Q: Here are the two chains, each numbered sequentially from its first residue.
Target: MDVADQSRTTFHELQRKKTHRYVVFKIDEAKKEVVVEKTGNPAGRYDDFLASLPDNDCRYAVYDFDFVTSENCQKSKIFFVVW
Starting nanobody: QVQLVESGGGPVEAGGSLRLSCAASGRTSGIVGFAWFRQAPGKEREFLSVLHWILGFPSIADSVKGRFTMSRDPAKITVYLQMNGLKPEDTAVYYCAATEPKSRGYIIDENADYDWGQGTQVTVSS

Here is the predicted structure of the unmutated complex.
């Protein structure tokens, strides 16, 4: 199972440039590749992400969770999700 | 049952580098994530990194970001921890861990339900 170049690039955009709140990936069965299905804008919330996932199908996703520490520092944590 | 075997630990001088390996064998088809942890004497186990096995994307803990990196070799069902700029405070037993999904919406992070390796000792001298 390969990972498409766009999938790698899109993950790095989320991780380093913070241009996406989440990225949803799926398996392209014909090519045997992990491909990007969709992305969520940075203003999105976790509930929006969950609502975007199919009820009767599997997906992989990454989600960039923003939070503020008790010291008032902004931080983020990337969650790897298996749907 | 999955078996995890760590290797590559040992003594190293401060400022040096090591690459740890963790090879998985046995029942491996369900693994979706690998992680590295460490435990220094008298301290709690510390999360270092996690890798999404299907996507191949790693995430590194802030405490070691910039010095440690995680990668994989899917053909060997093996993950690596590259450790650079080692300090005496990095002395610990380093553990490899693997997880399978337990639910829909399973999160692969430091709190996942892991199977553990036996650990490999890293000792950094000043």
């Amino acid at each position: 199972m390969d990972v498409a170049d766009q999938s790698r690039t899109t993950f790095h955009e989320l991780q380093r440039k913070k241009t996406h709140r989440y990225v949803v990936f799926k398996i392209d069965e014909a090519k045997k590749e992990v491909v990007v299905e969709k992305t969520g804008n940075p203003a999105g919330r976790y509930d929006d992400f969950l609502a975007s996932l199919p009820d009767n199908d599997c997906r992989y996703a990454v989600y960039d969770f923003d939070f503020v520490t008790s010291e008032n520092c902004q931080k983020s944590k990337i969650f790897f999700v298996v749907w | 049952q999955v078996q995890l075997v760590e290797s590559g630990g040992g003594p190293v001088e401060a400022g040096g580098s090591l690459r740890l390996s963790c090879a998985a064998s046995g029942r491996t088809s369900g693994i979706v994530g690998f992680a590295w942890f460490r435990q220094a004497p008298g301290k709690e186990r510390e999360f270092l990194s996690v890798l999404h096995w299907i996507l191949g994307f790693p995430s590194i803990a802030d405490s070691v970001k910039g010095r440690f990196t995680m990668s994989r070799d899917p053909a060997k069902i093996t993950v690596y921890l590259q450790m650079n700029g080692l300090k005496p405070e990095d002395t610990a037993v380093y553990y490899c861990a693997a997880t399978e999904p337990k639910s829909r919406g399973y999160i692969i992070d430091e709190n996942a339900d892991y199977d553990w390796g036996q650990g490999t000792q890293v000792t950094v001298s000043s």
What is the target?

A: It is an ADF-H domain-containing protein from Pentapetalae, a large group of flowering plants, and the sequence may be one domain of a longer chain. ADF-H domains are best known for binding actin. Every structure and every outcome discussed here is calculated, not measured, so whether any of these designs really binds is unknown.

Q: What does the site on it look like?

A: It is mixed. Target strands supply greasy and aromatic residues such as V3, F25, V34, Y60, V62, F80, V82 and W83, along with two lysines, K75 and K77. Helices add residues such as R8, F11, Q15 and L50, and a loop runs from L53 to D57. The starting nanobody is not placed reliably against any of this, so the contacts of its individual residues can't be trusted. It is the first incumbent, the design each replacement is compared with.

Q: Take two replacements made together in CDR3 of the binder: Y to V at position 106 and E to L at position 110. How does that design fare?

A: It comes out behind in the prediction, and the incumbent stays. Neither residue is placed reliably before or after, so no contact explains the result. One possible reason is charge: E110L removes an acid from a binder facing a site that contains lysines. That is only an inference, and because the two changes arrive together, neither can be blamed alone.

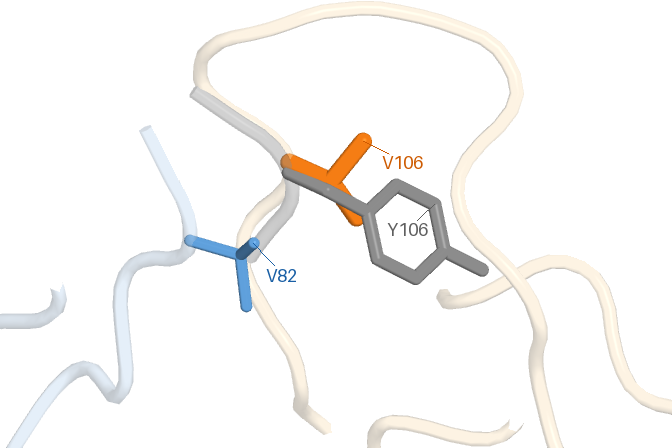
Close-up of Y to V at position 106, with the old side chain in gray, the new one in orange and the target's V82 in blue. Dashes in these pictures mark polar contacts in a single prediction; the discussion ignores those that don't recur across predictions.

Q: And I to K at position 108, also in CDR3?

A: This is disfavored by the calculation, so I108 remains. The contacts are again too uncertain to use. Isoleucine is greasy and uncharged, while lysine carries a positive charge. A likely reason is that this charge is poorly suited to a site that is largely hydrophobic and already has lysines of its own.

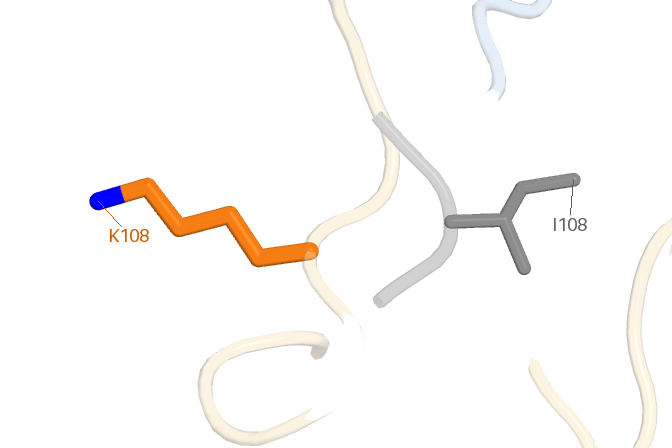
Close-up of I to K at position 108, with the old binder laid onto the new pose and no target residue close enough to be drawn.

Q: In CDR2, what does L to R at position 55 do?

A: Predicted affinity falls, and the incumbent keeps L55. No reliable contact is available for either side chain. The change swaps a compact greasy group for a long, positively charged one, and the probable cost is placing that charge near a hydrophobic part of the target.

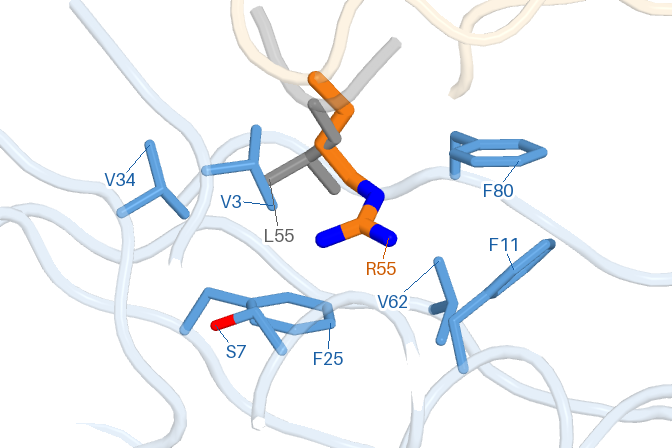
Close-up of L to R at position 55, with the target's V3, S7, F11, F25, V34, V62 and F80 drawn.

Q: What about L to Y at that same position, 55?

A: That design also comes out behind, so leucine stays. Tyrosine has no charge, so charge can't be the explanation here. It is bulkier than leucine and carries a polar hydroxyl, and either feature might be unwelcome. With the residue not reliably placed, the contacts can't say which.

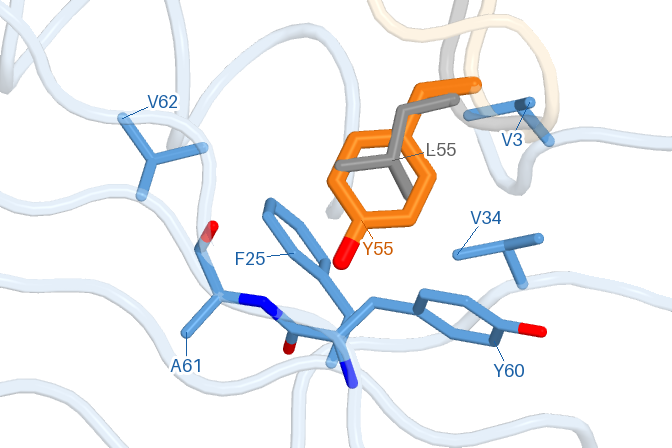
Close-up of L to Y at position 55, with the target's V3, F25, V34, Y60, A61 and V62 drawn.

Q: Back in CDR3, consider Y to S at position 106, on its own.

A: The prediction barely distinguishes it from the incumbent, which is kept. A large aromatic side chain gives way to a small polar one with little effect. This suggests that the tyrosine ring contributes little here, although no dependable contact confirms it.

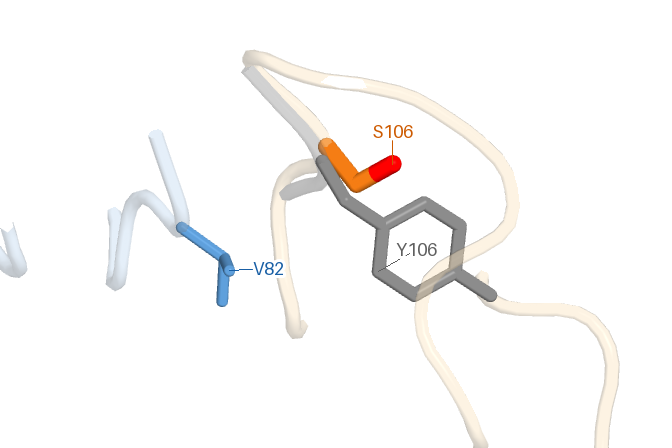
Close-up of Y to S at position 106, with the target's V82 drawn.

Q: One position earlier, G to T at 105?

A: Predicted affinity stays about level, and G105 is retained. Glycine has no side chain, and threonine adds a small, partly polar one. That addition seems neither to help nor to hurt, and without a reliable placement the contacts offer no reason.

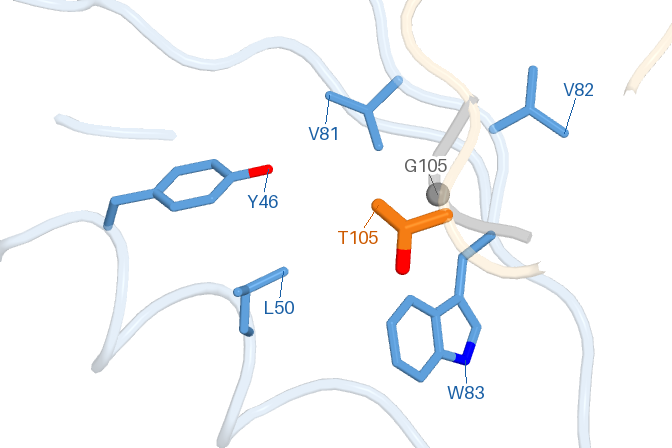
Close-up of G to T at position 105, with the target's Y46, L50, V81, V82 and W83 drawn.

Q: How about D to E at position 109, in the same loop?

A: It is neither favored nor disfavored by the calculation, and the incumbent stands. Both side chains are acidic, and glutamate is simply longer. Keeping the negative charge may be why so little changes, but the contacts at this position are not settled enough to show it.

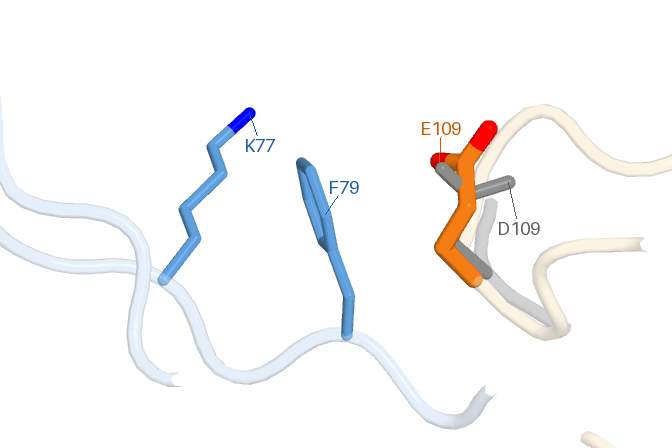
Close-up of D to E at position 109, with the target's K77 and F79 drawn.

Q: Now CDR1: V to E at position 32.

A: This one is favored by the calculation and becomes the new incumbent, so E32 is carried forward. V32 had no reliable placement. E32 makes only slight contact with the target's Y60 and V82. Glutamate is polar enough to suit a tyrosine hydroxyl, which may help, but contacts this light don't fully account for the gain.

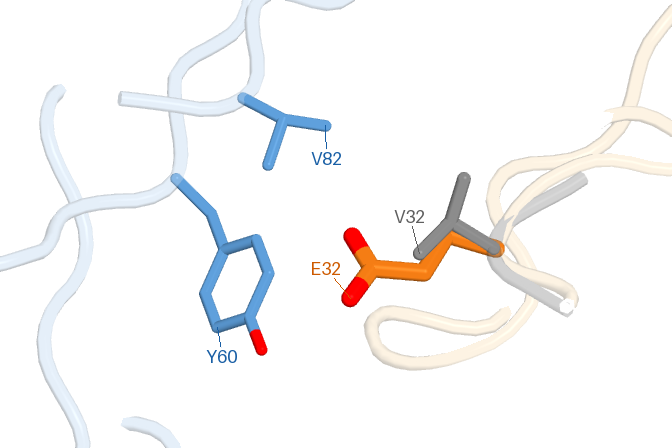
Close-up of V to E at position 32, with the target's Y60 and V82 drawn.

Q: With E32 in place, what happens on R to F at position 104 in CDR3?

A: The design falls behind in the prediction, and R104 stays. In the incumbent, the arginine side chain hydrogen-bonds to the backbone of the target's D55 and lies against W83. The phenylalanine is not placed reliably. It is aromatic and could in principle suit W83, but its side chain can't form hydrogen bonds like arginine's, which is the likely cost.

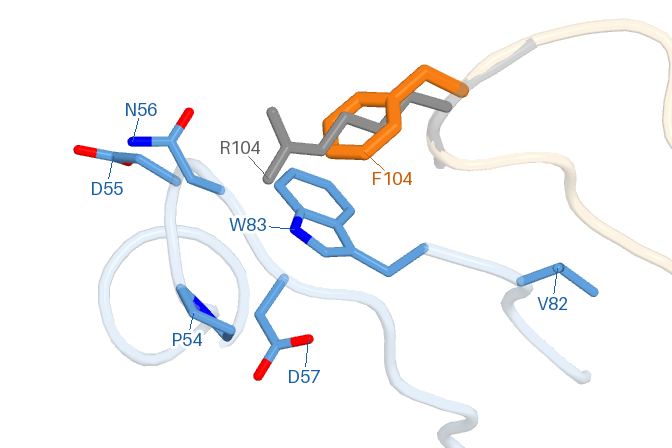
Close-up of R to F at position 104, with the target's P54, D55, N56, D57, V82 and W83 drawn.

Q: Next, a pair: P to T at position 58 in CDR2, and G to L at position 105 in CDR3.

A: Predicted affinity rises, and both replacements are carried forward. T58 keeps the hydrogen bond that P58's backbone made to the target's Q15. At 105, the glycine's backbone pairing with V82 gives way to leucine's side chain resting on L50 and W83. R104 also gains a hydrogen bond to the backbone of D57, while L55 loses contact with Y60 and I108 with V82. The new greasy contact from L105 is a plausible source of the gain, but the two changes were not tested apart, so the credit remains shared.

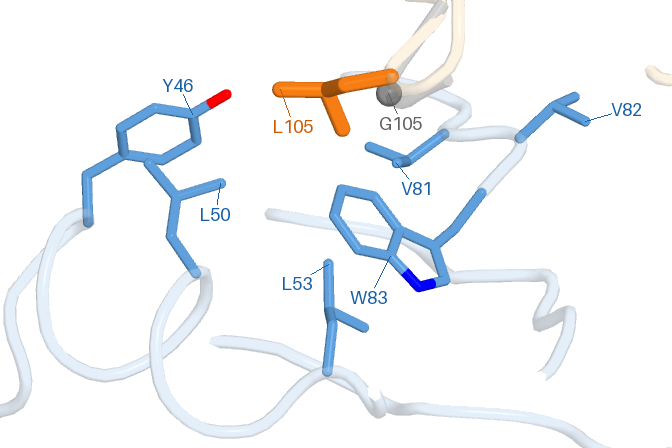
Close-up of G to L at position 105, with the target's Y46, L50, L53, V81, V82 and W83 drawn.

Q: Another CDR3 pair: Y to P at position 106 and N to T at position 111.

A: It comes out far behind in the prediction, and neither is kept. In the incumbent, Y106 pairs backbone to backbone with the target's V82, and N111 lightly touches K77. After the change, neither residue is placed reliably. Proline is poorly suited to backbone hydrogen bonding, so losing the V82 pairing is a reasonable suspect, though the share due to N111T is unknown.

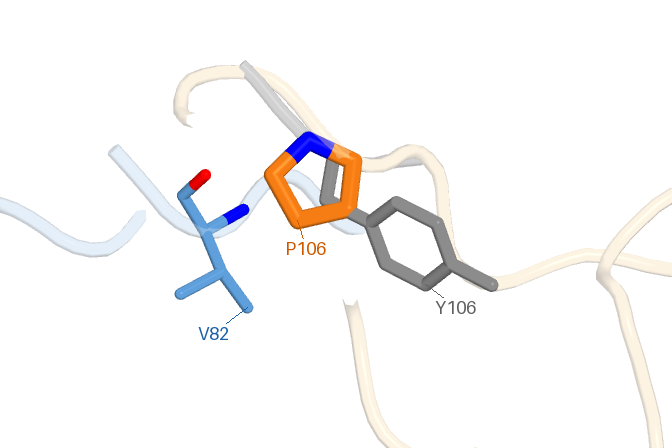
Close-up of Y to P at position 106, with the target's V82 drawn.

Q: What does L to I at position 105 do to the current incumbent?

A: It is disfavored by the calculation, so L105 stays. Leucine sits against the target's L50 and W83; isoleucine keeps W83 but trades L50 for V81. Elsewhere, the binder's D62 loses its salt bridge with K75. The two side chains are similarly greasy, so the difference probably lies in their shape, perhaps together with that lost salt bridge.

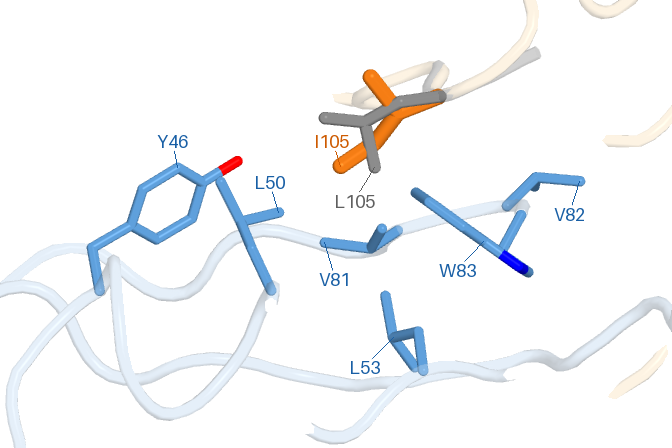
Close-up of L to I at position 105, with the target's Y46, L50, L53, V81, V82 and W83 drawn.

Q: In CDR2, try H to F at position 52.

A: This design comes out far ahead in the prediction and becomes the incumbent, with F52 carried forward. H52 rested on the target's Y60 and F80. F52 keeps both and adds V62 and V82. Nearby, I54 now meets M1 and V34, and L55 meets V3. Phenylalanine is more hydrophobic than histidine, which likely suits this greasy, aromatic patch better.

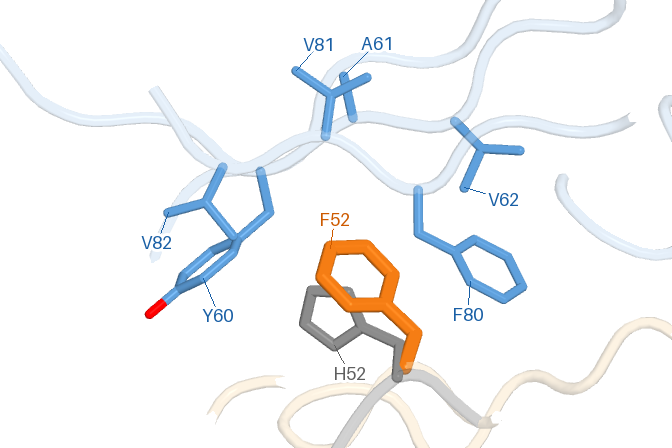
Close-up of H to F at position 52, with the target's Y60, A61, V62, F80, V81 and V82 drawn.

Q: With F52 present, what about L to F at position 55?

A: The prediction puts it roughly level, and L55 is kept. Both side chains touch the target's V3, F25 and V34, and phenylalanine adds Y60. Against that, I54 loses M1 and S59 loses F80. The gain and losses may cancel out. Since this bulky ring is tolerated, tyrosine's hydroxyl becomes the likelier problem in the earlier L55Y design, though that was tested in a different background.

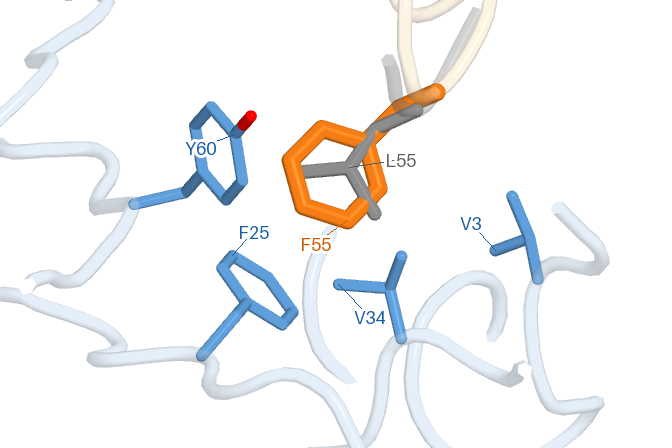
Close-up of L to F at position 55, with the target's V3, F25, V34 and Y60 drawn.

Q: And R to H at position 104?

A: Predicted affinity falls, so the arginine remains. R104's side chain now hydrogen-bonds to the backbone of the target's P54, D55 and D57 while lying against W83. Histidine keeps only the W83 contact. Histidine is polar but shorter than arginine, which may be why it doesn't replace those hydrogen bonds.

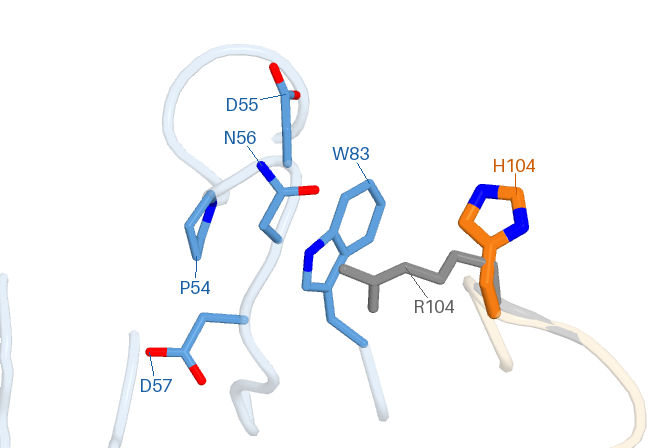
Close-up of R to H at position 104, with the target's P54, D55, N56, D57 and W83 drawn.

Q: What of Y to F at position 106?

A: It is about even with the incumbent, which is unchanged. The backbone pairing with the target's V82 is there before and after. Only the tyrosine's hydroxyl is removed, and the calculation seems indifferent to it, which fits a position that works mainly through its backbone.

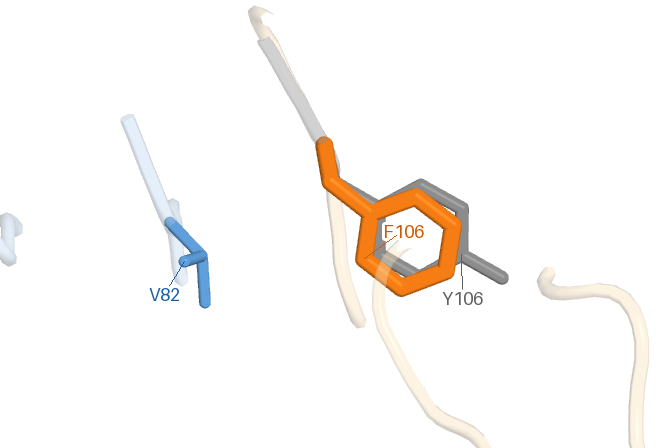
Close-up of Y to F at position 106, with the target's V82 drawn.

Q: Which design stands as the best overall?

A: It is the incumbent carrying V32E, P58T, G105L and H52F, and it comes out far ahead of the starting nanobody in the prediction. Its modelled interface is now placed with confidence.
Best design: QVQLVESGGGPVEAGGSLRLSCAASGRTSGIEGFAWFRQAPGKEREFLSVLFWILGFTSIADSVKGRFTMSRDPAKITVYLQMNGLKPEDTAVYYCAATEPKSRLYIIDENADYDWGQGTQVTVSS

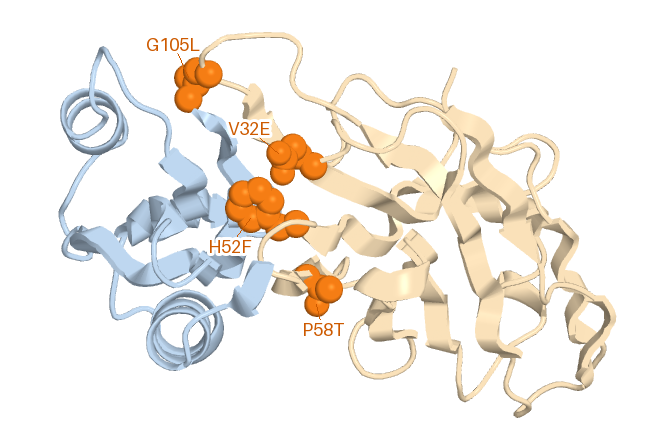
The whole complex of the best design, with the target in pale blue, the binder in pale orange and the side chains that differ from the start as orange spheres.

Q: So what does this target want from a binder?

A: The predictions favor a greasy CDR2 against the target's strands. Phenylalanine at 52 has the clearest support, reaching Y60, V62, F80 and V82. Position 55 wants a purely hydrophobic side chain: leucine and phenylalanine score alike, while arginine and tyrosine fall behind. I54 and F57 also sit on hydrophobic target residues, but no replacement tests them.

In CDR3, position 104 calls for arginine, which combines hydrogen bonds to the 54–57 loop with contact to W83; phenylalanine and histidine both do worse. Leucine at 105 is preferred to isoleucine, although its advantage over glycine was seen only alongside P58T. Position 106 tolerates serine or phenylalanine in place of tyrosine, so its backbone pairing with V82 seems to matter more than its side chain. Proline there is best avoided, with the caution that it was tried only together with N111T. At 108, isoleucine is favored over lysine.

Charge helps where it has a partner. In the best design, D109 and E110 form salt bridges with K77, and D62 does so with K75. Glutamate does as well as aspartate at 109, while losing the acid at 110 was tested only together with Y106V. In CDR1, glutamate at 32 is favored over valine and in the best model hydrogen-bonds to Y60. What to avoid, on these predictions, is positive charge at 55 or 108, and any change at 104 that gives up arginine's hydrogen bonds.